The target is a DUF222 domain-containing protein from Microbacterium.

Target sequence: MTTIDQRCADILAPATELLAATVSAGFNQTGIPSALEAARELRAVLAQGTDGISSDTYLDWHATADDMLESMIRELEQGDPVAARKILTDPRLGLHKLTIACAGMPGW

Starting minibinder sequence: DKKKIKEYYAFFAKFLLKVFEKLMKFAKKGNSDSPAMKELIKILKAAMKGKKSKDEVIEAFMKIILKN

The predicted pose of the binder on its target:
């Protein structure tokens, strides 16, 4: 069982690394392995499930987040980090709702 | 709805500053030497010195990302 506070704490580092690594990879493809690692780490946090999480905003984001990460991983593996960045920064698909759900929590 | 938009930008800027810290790590490793990345680092350094507001940092970040 995980509270929203704990989930936001667990997600902060991999989400931060993912955005930074993906942006960097768009300028220099040597960053792609770091972006892949961060995406997979974030998927591992999501795989723990949502039991105990009552935030509607977070649950809405979580419902499609794994599919978004899978799409990013596919683009990164094909050598297209700009496409991966566009997925990650899309206001409907990417990290936007996550930042709203975790707003005001430690580290956010 | 205008109060929520303002609060959203404040929380989003906080997250973006953490992202900028990670970007500086990548740049120090020599992973990126592009003009766009150097510009991002310059903006972050100015923000750390108190020379740029959160709104200015967000605007500059989005302009660089959307151009590239």
């Amino acid at each position: 069982m995980t509270t929203i506070d704990q989930r936001c704490a667990d997600i902060l580092a991999p989400a931060t690394e993912l955005l930074a690594a993906t942006v960097s990879a768009g300028f220099n493809q040597t960053g792609i392995p770091s972006a892949l690692e961060a995406a997979r780490e974030l998927r591992a946090v999501l795989a723990q499930g949502t039991d105990g999480i009552s935030s509607d905003t977070y649950l809405d984001w979580h419902a499609t987040a794994d599919d978004m990460l899978e799409s990013m991983i596919r683009e990164l593996e094909q050598g297209d980090p700009v496409a991966a960045r566009k997925i990650l920064t899309d206001p409907r698909l990417g990290l936007h709702k996550l930042t709203i759900a975790c707003a005001g929590m430690p580290g956010w | 709805d205008k109060k929520k938009i303002k609060e959203y930008y404040a929380f989003f800027a906080k997250f973006l500053l953490k992202v900028f810290e990670k970007l500086m790590k990548f740049a120090k490793k020599g992973n990126s030497d592009s003009p766009a990345m150097k510009e991002l680092i310059k903006i972050l350094k100015a923000a750390m010195k108190g020379k740029k507001s959160k709104d200015e940092v967000i605007e500059a970040f989005m302009k660089i990302i959307l151009k590239n």

All structures and binding changes described here are computed, not measured: they come from a model that assesses predicted interfaces.

What happens when the binder's first helix takes Lys14Ala, Phe15Tyr and Val19Ala?

Prediction: The variant is less likely to bind, by the model, so the starting design remains the parent sequence. Neither is placed reliably on the target, which leaves no contacts to explain the loss. Chemically, the mutations remove a positive charge, add a hydroxyl to a ring and shrink a hydrophobic side chain.

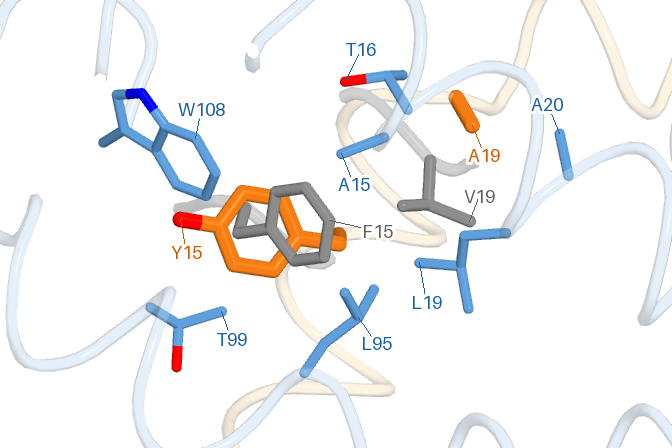
Binder mutations Phe15Tyr and Val19Ala near target Thr16, Leu19 and Trp108, with old side chains in gray, new ones in orange and target residues in blue. Dashes in these pictures mark polar contacts in a single prediction; the text follows the consensus of the predictions, so the two can differ.

What if Phe15Tyr is combined with Lys18Arg and Val19Leu?

Prediction: This variant comes out behind in the prediction and is dropped. Arginine keeps the charge and leucine stays hydrophobic, but both add bulk to the first helix. The binding position is still uncertain, and although both variants so far contain Phe15Tyr, neither isolates it.

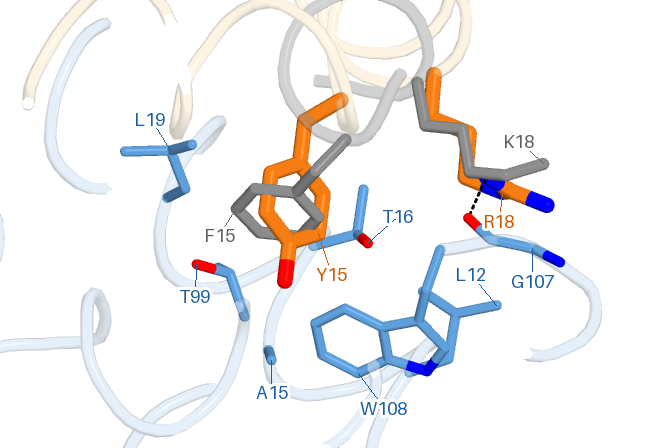
Binder mutations Phe15Tyr and Lys18Arg near target Leu12, Thr16 and Trp108.

How does Phe15Tyr fare alongside Phe26Trp and Ile65Met?

Prediction: Predicted binding is about the same, and the parent sequence stays. The first helix gets larger aromatic side chains and the third a more flexible hydrophobic one. With no settled placement before or after, the tie says little about whether these residues suit the target.

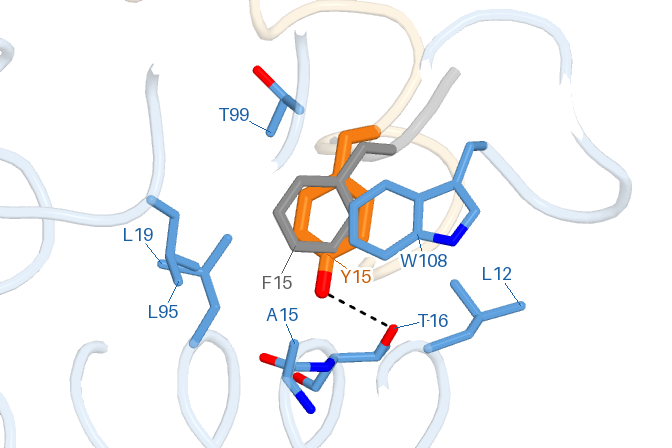
Binder mutation Phe15Tyr near target Leu19, Leu95 and Trp108.

What do Lys18Tyr, Leu23Asn and Ile65Asp do together?

Prediction: They give a predicted loss and are not kept. Again there are no trustworthy contacts to compare. Asparagine and aspartate are more polar than the residues they replace and less favorable in helices, so a weaker hydrophobic face or a less stable fold is a possible cause.

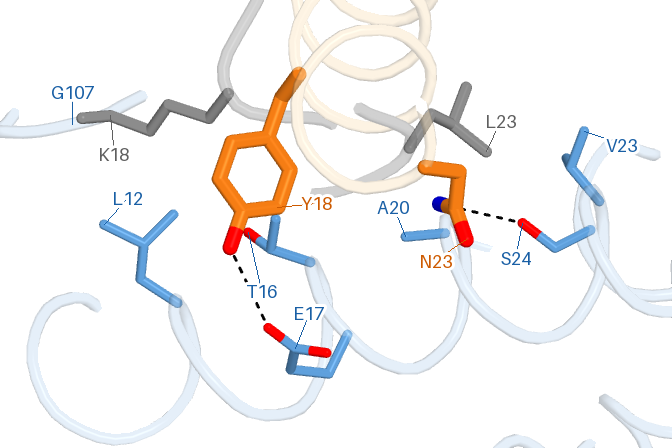
Binder mutations Lys18Tyr and Leu23Asn near target Leu12, Ala20 and Val23.

What is the effect of Phe11Tyr with Lys67Asn?

Prediction: The variant is predicted to bind far better and becomes the parent sequence. The binder now adopts a well-defined position, with Tyr11, in its first helix, resting against target Thr99, Ile100 and Ala103. Tyrosine offers a ring to these largely nonpolar side chains while its hydroxyl can remain in water. Binder Asn67, in the third helix, has no consistent partner on the target at this stage. That makes Tyr11 the more visible explanation, but the mutations are not tested separately.

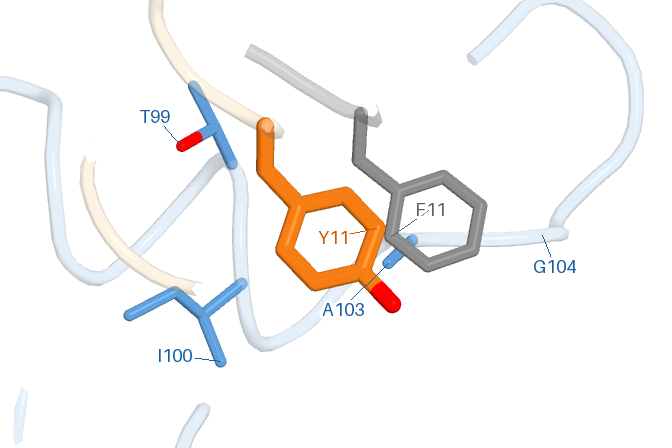
Binder mutation Phe11Tyr beside target Thr99, Ile100 and Ala103.

How does the new parent sequence respond to Leu16Asp, Lys22Ser and Met37Gln?

Prediction: It becomes far less likely to bind, by the model, and the mutations are discarded. In the parent sequence, binder Lys22 lies against target Thr16 and forms a salt bridge with Glu17. Binder Met37, in the second helix, meets target Ser24 and Phe27, while binder Leu16 only grazes target Leu19. The variant has no dependable placement. Serine cannot replace the salt bridge, and the other mutations make hydrophobic positions polar, so any of them could contribute.

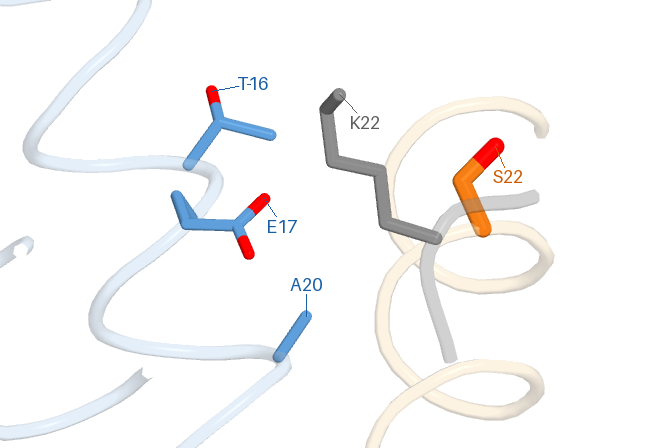
Binder mutation Lys22Ser near target Thr16, Glu17 and Ala20, with the variant overlaid on the parent's pose.

What does Ser32Asn do on its own?

Prediction: It brings a predicted gain and is carried forward. Binder Ser32, in the loop after the first helix, only brushes target Phe27 and Asn28. Asn32 donates a hydrogen bond to the backbone of target Ser24 and settles against Asn28. The longer amide side chain probably reaches polar groups that serine cannot.

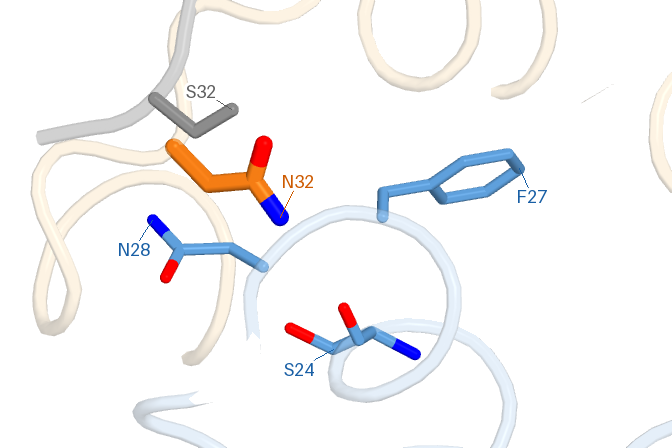
Binder mutation Ser32Asn beside target Ser24, Phe27 and Asn28.

What about Leu40Tyr, in the second helix?

Prediction: The variant is predicted to bind far worse, so leucine stays. Binder Leu40 makes only light contact with target Val23 and Phe27, yet with tyrosine the model can no longer settle on a binding position. A light contact need not mean spare room: the rigid ring may crowd the interface or disturb the binder's own core.

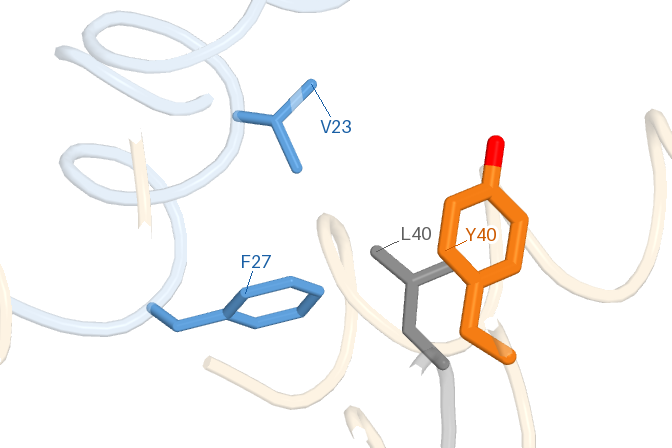
Binder mutation Leu40Tyr near target Val23 and Phe27, with the variant overlaid on the parent's pose.

What follows from pairing Ser34Glu with Ile64Met?

Prediction: The pair comes out far behind and is set aside. In the binder's loop, Ser34 skims target Phe27, whereas Glu34 hydrogen-bonds to the target's own Ser34. In the third helix, Met64 keeps the contact Ile64 had with target Phe27. Binder Phe12, Phe15 and Lys18 gain partners, but binder Phe26 leaves target Glu17 and Ser34, and the backbone of binder Gly30 loses its hydrogen bond to target Asn28. The new hydrogen bond seems to come with a costly shift around the loop, though neither mutation can be singled out.

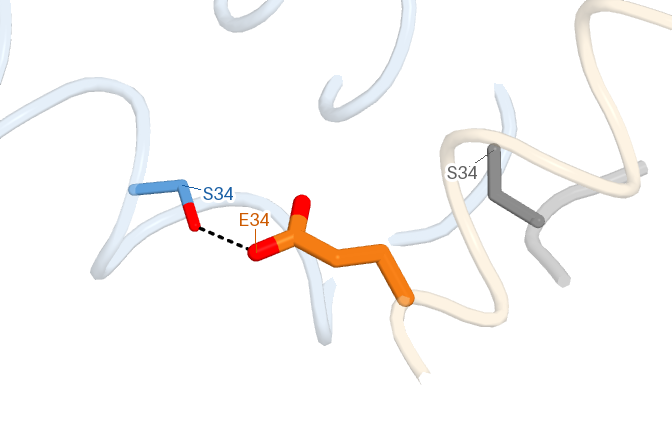
Binder mutation Ser34Glu beside target Ser34, with the parent binder overlaid on the variant's pose.

How does Phe61Arg change things?

Prediction: It causes a large predicted loss, and the parent sequence stands. Binder Phe61, in the third helix, sits against target Val23 and Thr89, while the arginine variant finds no reliable position. The likely problem is that a charged group, costly to bury, replaces a ring suited to these methyl-bearing side chains.

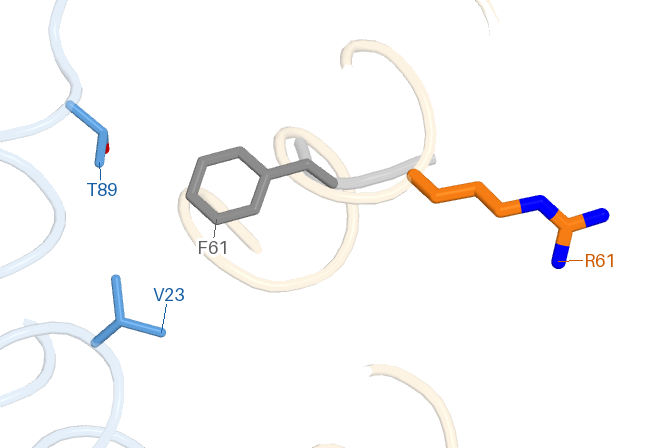
Binder mutation Phe61Arg near target Val23 and Thr89, with the variant overlaid on the parent's pose.

What does Ser34Thr do in the binder's loop?

Prediction: The variant is far less likely to bind, by the model, and serine is retained. Thr34 grazes target Phe27 just as serine does, but binder Asn32 no longer rests against target Asn28. Threonine's branched side chain may alter the loop's shape, although the contacts hardly explain so large a drop.

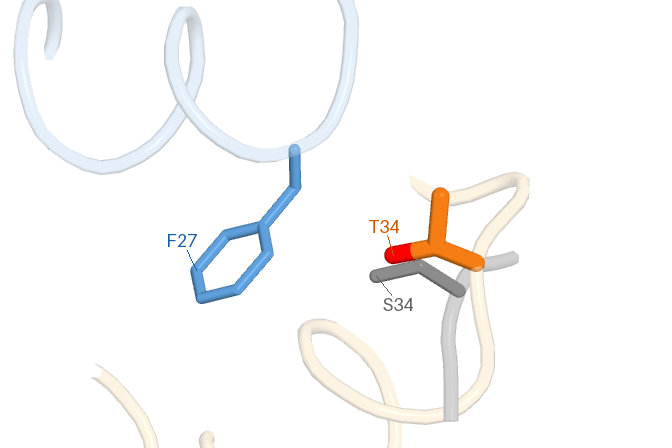
Binder mutation Ser34Thr beside target Phe27.

What comes of swapping charges with Lys28Glu and Asp33Lys?

Prediction: This variant is predicted to bind worse and goes no further. Neither binder position, 28 in the first helix or 33 in the loop, touches the target consistently before or after. Binder Asn32 again loses its contact with target Asn28, so the effect may be indirect, acting through the loop.

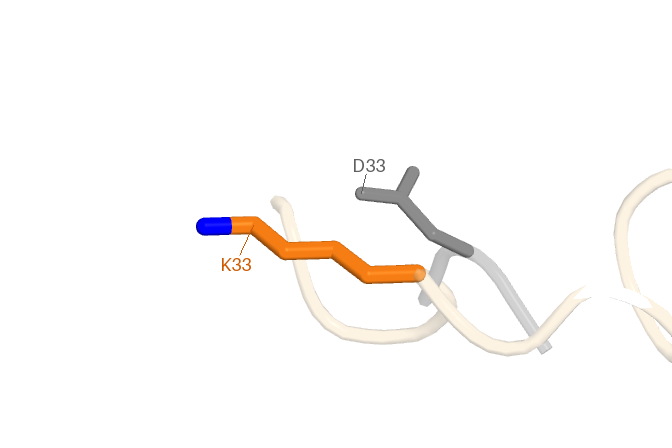
Binder mutation Asp33Lys, with no target residue close enough to be drawn.

How do Phe12Met and Met37Leu perform together?

Prediction: They come out far behind, leaving the parent sequence unchanged. Binder Phe12 contacts target Leu19 and His96, and its backbone hydrogen-bonds to Thr99, whereas Met12 only lies against Thr99. Binder Leu37 keeps target Phe27 but lacks methionine's contact with Ser24. Elsewhere, binder Tyr11 loses target Thr99 and Ala103, and binder Tyr9 loses target His96, while binder Tyr8 and Lys14 gain contacts. Both mutated sites lose partners, so this variant cannot show which matters more.

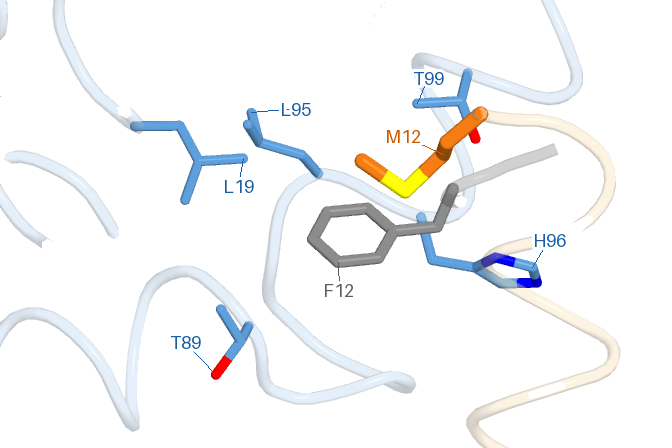
Binder mutation Phe12Met near target Leu19, His96 and Thr99.

What happens with Lys18Tyr, Ala36Val and Phe61Met, spread across the three helices?

Prediction: The result is a large predicted loss, and none is kept. In the parent sequence, binder Lys18 lies along target Trp108, binder Ala36 meets target Phe27, and binder Phe61 covers target Val23 and Thr89. The variant's position is unresolved. Valine may crowd the target's ring, and methionine may not fill the space phenylalanine leaves, but the causes cannot be separated.

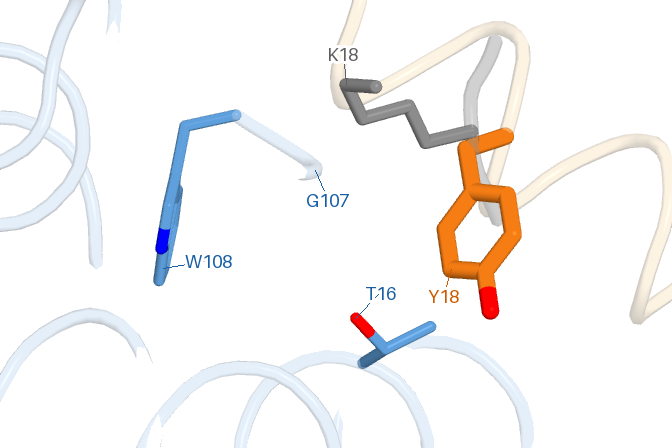
Binder mutation Lys18Tyr near target Thr16, Gly107 and Trp108.

What does Asn68Trp do at the binder's C-terminus?

Prediction: The variant is predicted to bind far worse, so asparagine remains. Binder Asn68 touches target Phe27, and its backbone hydrogen-bonds to target Arg85. Trp68 lies against target Gly26 and Phe27 without that bond. Binder Lys14, Lys18 and Ile65 gain contacts, but binder Phe61 loses target Val23, Ile64 loses target Phe27, and Asn32 loses target Asn28. The bulky ring appears to displace the third helix from its fit.

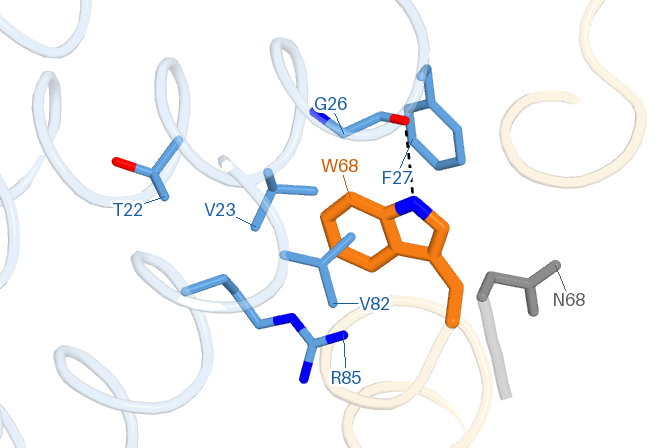
Binder mutation Asn68Trp near target Gly26, Phe27 and Arg85.

What is the outcome when Phe12Met, Asp33Lys and Ala36Gly are combined?

Prediction: This variant comes out ahead in the prediction and becomes the parent sequence. Binder Met12 again trades phenylalanine's contacts for simple packing against target Thr99, Lys33 has no regular partner, and Gly36 only skims target Phe27, which alanine met more fully. The first helix resettles: binder Tyr8 moves from target Ile100 to His96, Lys14 gains target Trp108, and Phe15 exchanges target Leu19 for Leu95, while Tyr9 loses target His96.

Phe12Met and Asp33Lys each appeared in a losing variant, so those losses did not rule them out. Glycine may let the binder sit more comfortably around target Phe27, but no variant tests it alone.

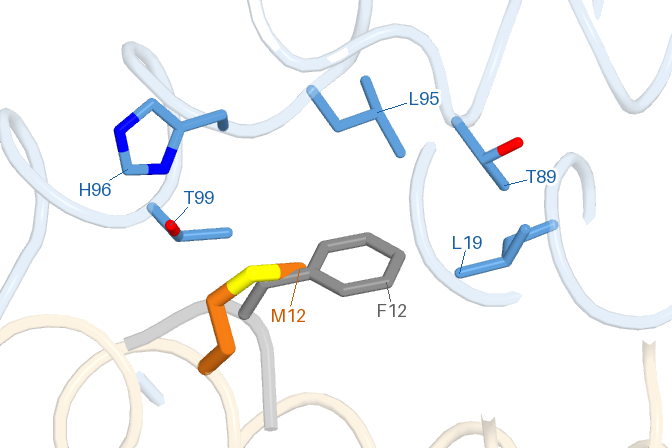
Binder mutation Phe12Met near target Leu95, His96 and Thr99.

How does this parent sequence take Val19Gln and Ile65Tyr?

Prediction: It is far less likely to bind, by the model, and both mutations are dropped. Binder Val19 nestles among target Thr16, Leu19 and Ala20, while binder Ile65 leans on target Arg85 and hydrogen-bonds to it through the backbone. The variant has no clear placement. Glutamine plausibly suits the nonpolar patch poorly, and tyrosine may be too bulky beside the arginine.

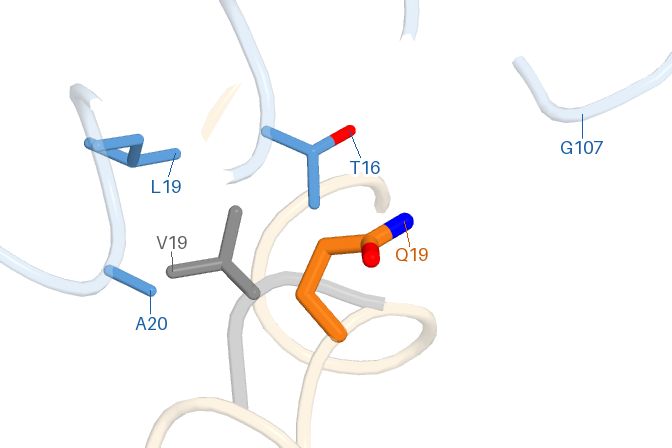
Binder mutation Val19Gln near target Thr16, Leu19 and Ala20.

What do Met37Leu and Leu40Tyr do in combination?

Prediction: They produce a large predicted loss and are not adopted. Binder Met37 and Leu40 both press against target Phe27 in the parent sequence, and the variant cannot be placed with confidence. Leu40Tyr was very costly on its own earlier and could account for this, leaving the role of Met37Leu uncertain.

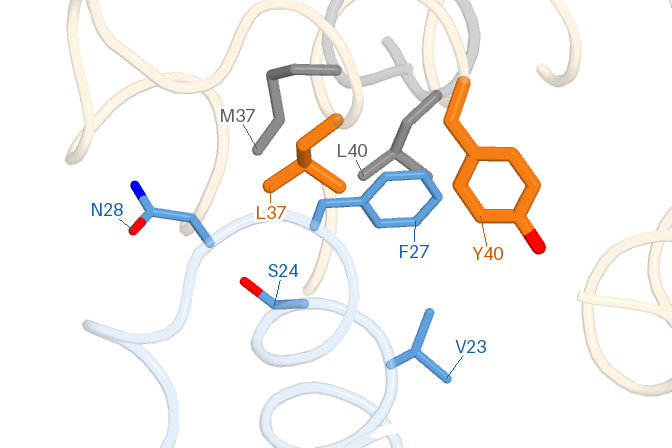
Binder mutations Met37Leu and Leu40Tyr near target Val23, Ser24 and Phe27.

The best design overall carries Phe11Tyr, Phe12Met, Ser32Asn, Asp33Lys, Ala36Gly and Lys67Asn. It is predicted to bind far better than the starting design, with a confidently modelled interface.

Final sequence: DKKKIKEYYAYMAKFLLKVFEKLMKFAKKGNNKSPGMKELIKILKAAMKGKKSKDEVIEAFMKIILNN

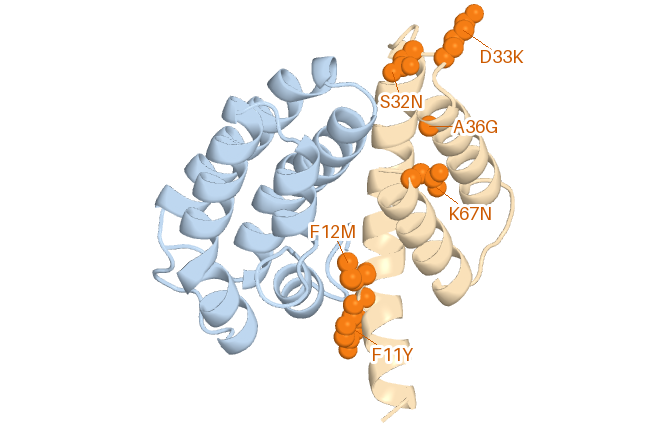
The whole final complex, with the target in pale blue, the binder in pale orange and side chains that differ from the start as orange spheres.

The predictions favor a first helix that lays aromatic and hydrophobic side chains along the target's helices. Binder Tyr8, Tyr11 and Met12 cover target His96, Thr99, Ile100 and Ala103, and binder Phe15 sits among target Leu12, Ala15, Thr16, Leu95, Thr99 and Trp108. Binder Val19, Leu23 and Phe26 continue the strip around target Ala20. Lysines line the edge: binder Lys14 hydrogen-bonds to the backbone of target Trp108, Lys18 meets target Leu12 and Gly107, and Lys22 forms a salt bridge with target Glu17.

Target Phe27 is the other focus, surrounded by hydrophobic binder Met37, Leu40 and Ile64, along with Asn67 and Asn68. Binder Phe61 supplies a ring against target Leu19 and Thr89, while Asn68 and the Ile65 backbone hydrogen-bond to target Arg85. In the binder's loop, the model prefers serine at 34 and asparagine at 32, although Asn32's contacts are not evident in the final interface.

The clearest things to avoid, by the model, are large rings at binder positions 40 and 68, arginine at 61 and threonine at 34. Polar replacements at 19, 23 and 37 and removal of the charge at 22 also look unfavorable, though each was tried only alongside other mutations.